Interviewer: The target is the FtsK gamma domain-containing protein from Succinatimonas hippei: MRSFIMSKVKMGKDDPLFKTAQLFAEKYYQRNREKITPTCLQSNFGIGYPRAKKLYLAILENESKK

The starting antibody Fv, with heavy (HC) and light (LC) chains each numbered sequentially, is: VH: EVQLQQSGPELVKPGASVKMSCKASGYTSTNYMINWVKQSHGKSLEWIGRIVPALDITFYNQKFKGKATLTVDKSSRTAHMELRSLTSADSALYFCVRLRLRPNGVDGYWGQGTTVTVSS VL: DILLTQSPAILSVSPGERVSFSCRASQSVDNKLHWYQQRTNGSPRLVIKYASTLASGIPSRFSGSGSGTDFTLSINSVESEDIADYYCQQFFEEPDTFGGGTKLEIK

Here is the predicted structure of the unmutated complex.
């Protein structure tokens, strides 16, 4: 379970839904003043939890670089 | 309050196709995902698939790929499921389920079910 | 596919008794599990969401507990209106799956 730790590939950033999830997270924060969660992504996108968590982590990583 | 109204019962011959509908009324949005569930005689429940209208994404249980086709008409807020190449094994009660997409409220709203009976 | 095993198949209790329903997953589903009630000739109705959160409009005598692989639905004082089949459903990963159900009967 260490496959993505050392990868240059951002597992969630390669997801076709990444840009949509990132935009959703930004709008979600603007409307609710709450940060997105993996469960919120899952419930709104209808995806499995592992995929939602990867997207969530990718969004957090991208935010930390700004 | 959201209500899901499904189309009426279907009596069909083997080999035919049926297309059933699930229409939402009341306060709803196009961001709701729509699930379809089959309930067989022993009351067993099987998930057929899910459509997420806002993302234009459809997920299928592998068991139902090629059997079921899920679509949605966003303007009328009506979901459809088509079952093709019907056999007696497809005779069952079929439900649609529409979920709310609020952060703290995932409430399932089940339709009343559509009975499909396949007989010669 | 994630298998959900519900036990027992039938629970038969007297009014006012506490009853517990078991659902076991073949692998961890975190808290991504719902409980449904289905009365005879009715549609399923959400009772517990996310393993432990009471659904809107459900009486407080219902509760849920557990995470991972072992889940419990409880009714702390059974009433005649609670006669139904009860199902668990996981939505951790596709395909979503349901348990085989537990029928609640009143003696």
């Amino acid at each position: 379970m260490r496959s993505f730790i050392m990868s240059k590939v951002k597992m969630g950033k390669d997801d076709p839904l990444f840009k949509t999830a990132q935009l959703f997270a930004e709008k979600y924060y603007q409307r609710n003043r709450e940060k997105i969660t993996p469960t919120c992504l899952q419930s709104n996108f209808g995806i499995g939890y592992p995929r939602a968590k990867k997207l969530y982590l990718a969004i957090l990583e991208n935010e930390s670089k700004k | 309050e959201v209500q899901l109204q499904q189309s009426g019962p279907e009596l069909v011959k083997p080999g035919a196709s049926v297309k059933m509908s699930c229409k939402a009324s009341g306060y709803t949005s196009t961001n709701y995902m729509i699930n379809w569930v089959k309930q067989s005689h022993g009351k067993s429940l099987e998930w057929i698939g899910r459509i997420v209208p806002a993302l234009d994404i459809t997920f299928y249980n592998q068991k139902f790929k090629g059997k079921a086709t899920l679509t949605v008409d966003k303007s009328s807020r009506t979901a459809h499921m088509e079952l093709r190449s019907l056999t007696s094994a497809d005779s069952a009660l079929y439900f649609c389920v529409r979920l709310r997409l609020r952060p703290n409220g995932v409430d399932g709203y089940w339709g009343q079910g559509t009975t499909v009976t396949v007989s010669s | 596919d994630i298998l959900l095993t519900q036990s027992p198949a039938i629970l038969s209790v007297s009014p006012g008794e506490r009853v517990s329903f078991s659902c076991r997953a073949s692998q961890s589903v975190d808290n991504k599990l719902h409980w449904y009630q289905q009365r005879t000739n009715g549609s399923p109705r959400l009772v517990i969401k996310y393993a432990s959160t009471l659904a809107s409009g459900i009486p407080s005598r219902f509760s849920g507990s557990g995470s991972g692989t072992d889940f419990t639905l409880s009714i702390n004082s059974v009433e005649s209106e609670d006669i139904a089949d009860y199902y668990c459903q996981q939505f951790f990963e596709e395909p979503d799956t349901f348990g085989g159900g537990t029928k609640l009967e009143i003696k």

Designer: All structures and binding outcomes here are predicted rather than measured.

Interviewer: What does HC L55I + LC F91L do?

Designer: HC L55 rests against target F45, while LC F91 packs on target Q42 and hydrogen-bonds to it through the backbone. Predicted binding is weaker. Isoleucine still meets F45 and the backbone bond survives, but LC L91 and K32 lack the earlier packing on Q42, which may explain the loss.

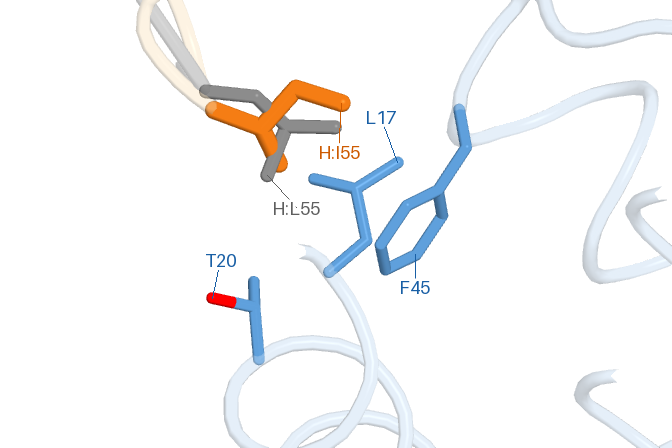
HC L55I near target L17, T20 and F45, with the old side chain gray, the new one orange and target residues blue. Each close-up shows one of several predicted models, with close polar atoms joined by dashes; the description keeps to bonds found in a majority of the models.

Interviewer: And LC K32R + F92Y?

Designer: K32, in CDR-L1, touches target Q42 and Y49. F92, in CDR-L3, lies against target Y49 and P50, with a backbone hydrogen bond to Y49. The pair is predicted to improve binding and is carried forward. Tyrosine preserves those contacts, while arginine stays on Y49 and hydrogen-bonds to target T39 and Q42. Its branched polar tip plausibly helps, though neither substitution is isolated.

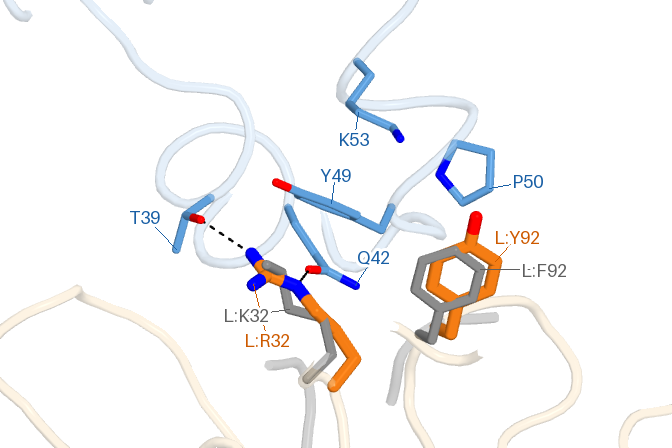
LC K32R + F92Y with target T39, Q42, Y49 and P50.

Interviewer: What about HC L55Y + LC R32F?

Designer: The leucine contacts target F45, and the arginine bonds to target T39 and Q42. The predicted effect is negative. HC Y55 additionally reaches target T20 and N44, but phenylalanine cannot make arginine's hydrogen bonds, and LC F91 stops packing on Q42. Those losses probably outweigh the gain.

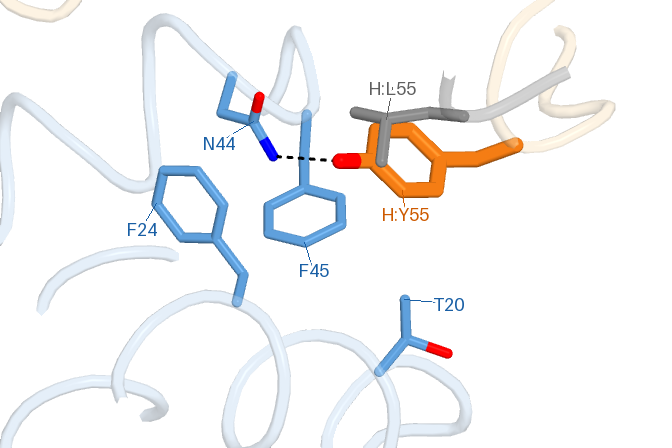
HC L55Y beside target T20, F24, N44 and F45.

Interviewer: How does HC V52F fare?

Designer: This CDR-H2 valine only grazes target N44 and F45. The substitution is predicted to be severely damaging. The ring merely brushes N44, and HC I57 loses target L17, suggesting that the bulk disturbs neighboring packing.

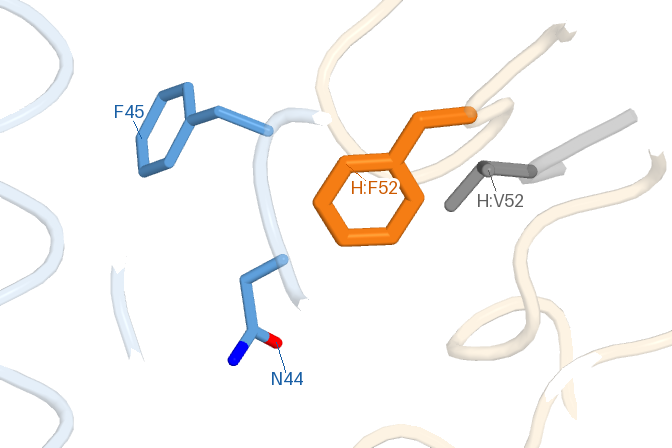
HC V52F with target N44 and F45.

Interviewer: What happens with HC L55Y alone?

Designer: Again it replaces the CDR-H2 leucine on target F45. Predicted binding is stronger, making this the best design so far. Tyrosine spans target T20, N44 and F45 and hydrogen-bonds to N44, apparently suiting this partly polar patch. That points to LC R32F as the earlier liability.

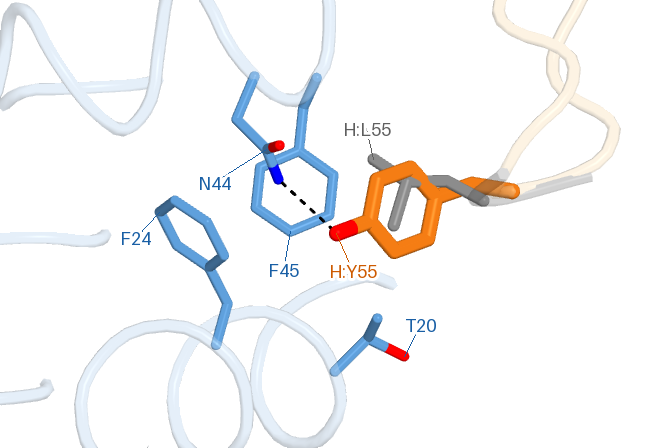
HC L55Y among target T20, F24, N44 and F45.

Interviewer: And HC P103S + LC R32H?

Designer: P103, in CDR-H3, sits against target T39, which R32 bonds to along with Q42. The pair is predicted to impair binding greatly. Serine makes no lasting contact, and histidine retains target Q42 and Y49 but misses T39. LC F91 also loses its Q42 packing, although LC E94 gains target I47. Withdrawing from T39 is a likely cost.

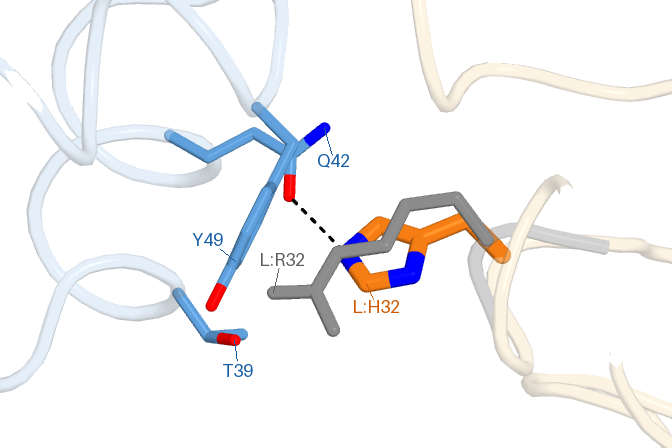
LC R32H near target T39, Q42 and Y49.

Interviewer: What of HC Y55I + LC Y92F?

Designer: Y55 covers target T20, N44 and F45, and Y92 covers target Y49 and P50. Predicted binding is much weaker. Isoleucine gives up N44 entirely, whereas phenylalanine keeps the same partners. Losing N44 is the visible suspect, but the LC hydroxyl could matter too.

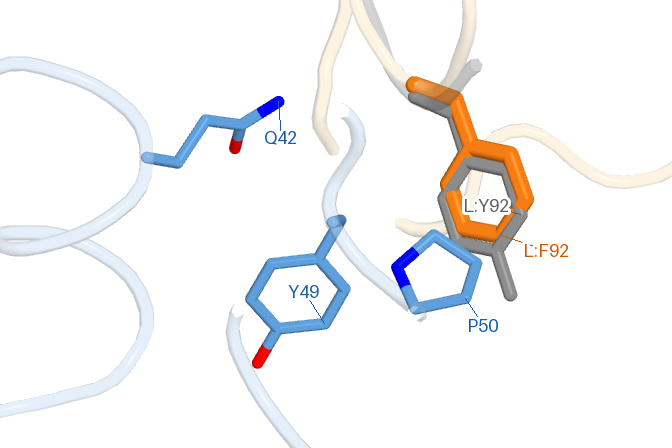
LC Y92F with target Q42, Y49 and P50.

Interviewer: How about HC Y55E + I57L?

Designer: Y55 occupies that same patch, and I57 leans on target L17. The variant is predicted to be tolerated, without a gain, and is not kept. Glutamate bonds to target N44 and touches F45 but loses T20, while leucine reaches both L17 and F45. These changes may offset each other.

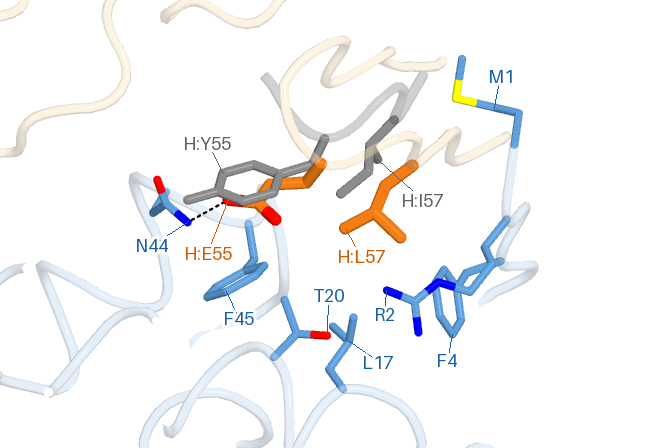
HC Y55E + I57L with target L17, T20, N44 and F45.

Interviewer: And HC Y55I + LC D30N?

Designer: Y55 supplies the bond to target N44, and D30, in CDR-L1, lies against target Y49. This is predicted to impair binding. Isoleucine holds only target F45, asparagine scarcely reaches Y49, and the binder shifts on the target. Either substitution could be responsible.

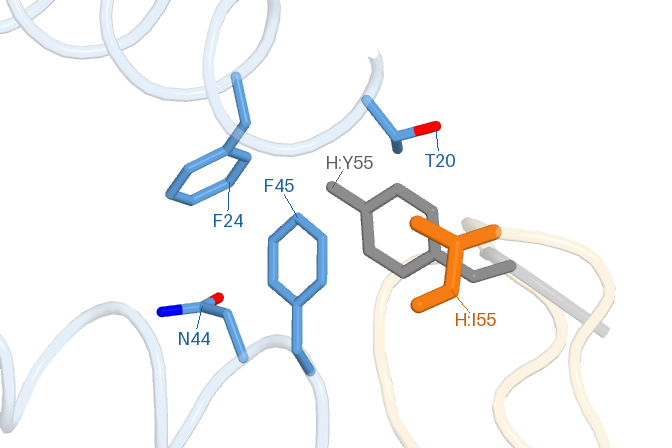
HC Y55I beside target T20, F24, N44 and F45.

Interviewer: What does HC F59N + LC Y50S do?

Designer: F59, in CDR-H2, covers target loop residues G46 and I47, and Y50, in CDR-L2, meets target T39. The predicted effect is strongly negative. Asparagine just skims G46 and serine has no stable partner, although HC I57 gains target F45. Small polar groups apparently cannot replace both aromatic surfaces.

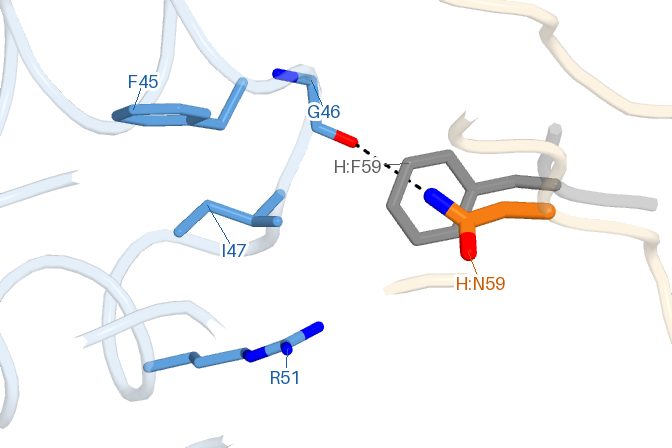
HC F59N near target F45, G46, I47 and R51.

Interviewer: What about HC V52I + LC E93D?

Designer: Both make only glancing contact, V52 with target N44, F45 and G46, and E93 with target G48 and P50. Predicted binding is weaker. Isoleucine now packs against F45, and aspartate brushes only G48. These contacts do not explain the decline.

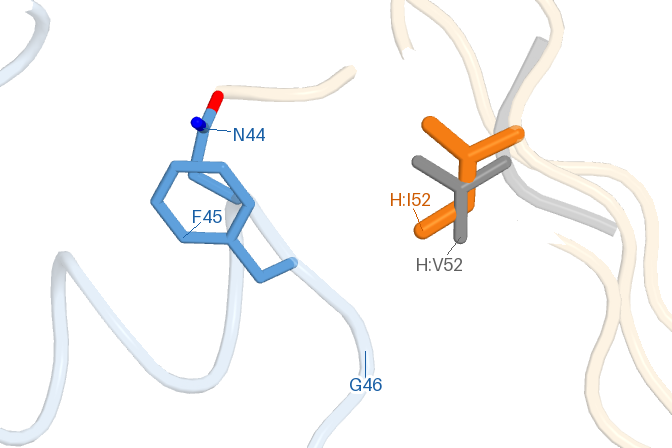
HC V52I with target N44, F45 and G46.

Interviewer: And HC L101Y?

Designer: This CDR-H3 leucine hardly reaches target S43. Predicted binding is essentially unchanged, so leucine stays. Tyrosine does settle against S43, but covering that small polar residue seems to add little.

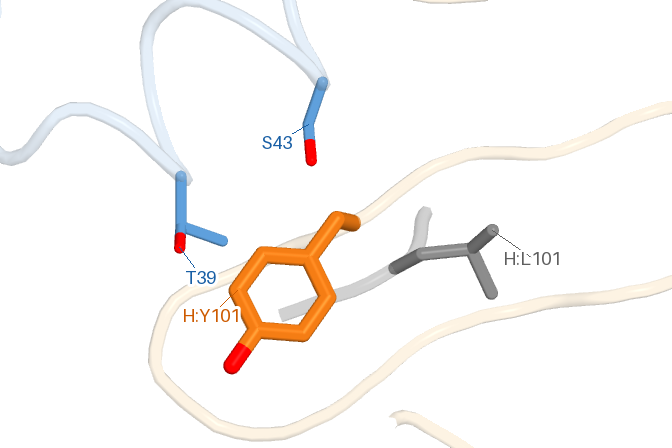
HC L101Y beside target T39 and S43.

Interviewer: How does LC R32V fare?

Designer: Arginine bonds to target T39 and Q42 and rests on Y49. Its replacement is predicted to be very damaging. Valine only grazes Q42 and Y49, and HC F59 loses target G46. A short, nonpolar side chain presumably lacks the reach and hydrogen-bond donors this site favors.

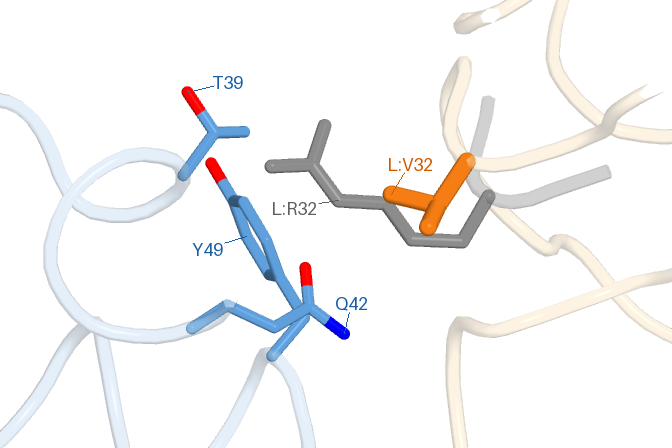
LC R32V with target T39, Q42 and Y49.

Interviewer: What happens with HC Y55F + I57Q?

Designer: Y55 packs across target T20, N44 and F45, bonding to N44, and I57 touches target L17. The predicted effect is neutral, and the pair is not adopted. Phenylalanine loses the bond but adds target F24, glutamine keeps L17, and HC V52 gains F45. Broader packing may compensate for the missing hydroxyl.

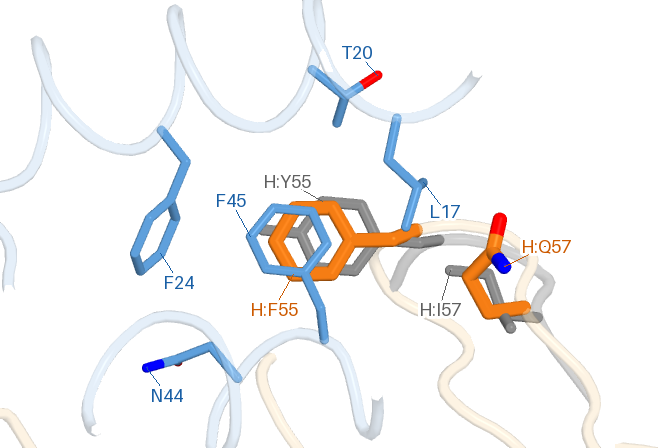
HC Y55F + I57Q among target L17, T20, F24, N44 and F45.

Interviewer: And LC D30H + F91I?

Designer: D30 packs against target Y49, and F91 against target Q42. The variant is predicted to be damaging. Histidine hardly meets Y49, and isoleucine retains only the backbone bond to Q42. Lost packing at either site could account for it.

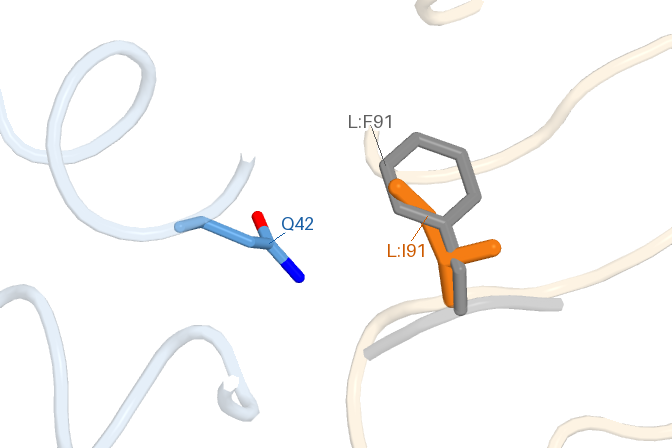
LC F91I beside target Q42.

Interviewer: What about HC I57L + LC D30E?

Designer: I57 contacts target L17, and D30 contacts target Y49. The pair is predicted to be advantageous and is kept. Leucine spans target L17 and F45, while the longer glutamate holds Y49 and forms a salt bridge with target K53. Both additions may help, but their shares cannot be separated.

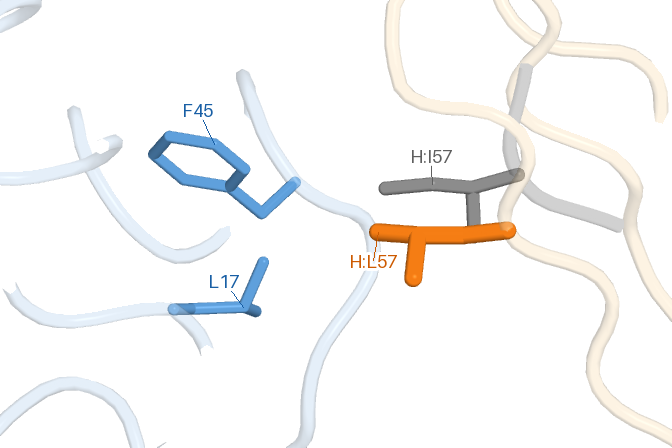
HC I57L with target L17 and F45.

Interviewer: Which design is best overall?

Designer: It carries HC L55Y + I57L and LC D30E + K32R + F92Y, and its predicted binding is much stronger than at the start, with a confidently modelled interface. Its sequence is: VH: EVQLQQSGPELVKPGASVKMSCKASGYTSTNYMINWVKQSHGKSLEWIGRIVPAYDLTFYNQKFKGKATLTVDKSSRTAHMELRSLTSADSALYFCVRLRLRPNGVDGYWGQGTTVTVSS VL: DILLTQSPAILSVSPGERVSFSCRASQSVENRLHWYQQRTNGSPRLVIKYASTLASGIPSRFSGSGSGTDFTLSINSVESEDIADYYCQQFYEEPDTFGGGTKLEIK

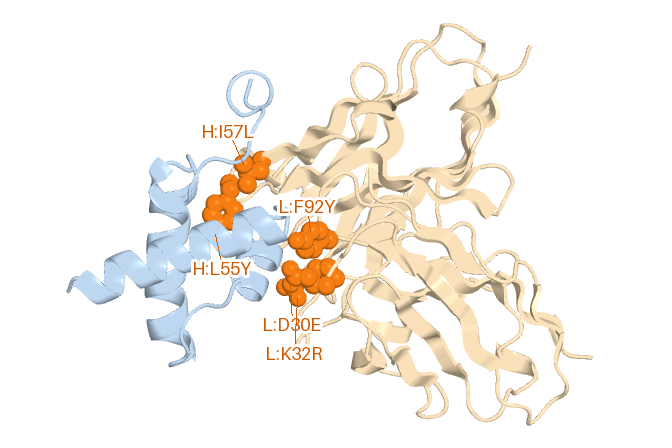
The final complex, with the target pale blue, the binder pale orange and side chains that differ from the start as orange spheres.

Interviewer: What does this target want from a binder?

Designer: The predictions most clearly favor a long hydrogen-bond donor, arginine, at LC 32 for target T39 and Q42, and tyrosine at HC 55 across target T20, N44 and F45. Phenylalanine or glutamate at HC 55 is tolerated alongside changes at HC 57.

Paired substitutions suggest leucine at HC 57 for target L17 and F45, glutamate at LC 30 for target K53, and tyrosine at LC 92 against target Y49 and P50. They also support keeping the rings of HC F59, LC Y50 and LC F91. HC M33 and R50 contact target G46 but are never varied.

The predictions disfavor a bulky ring at HC 52, combinations containing isoleucine at HC 55, and LC 32 residues that cannot bond to target T39.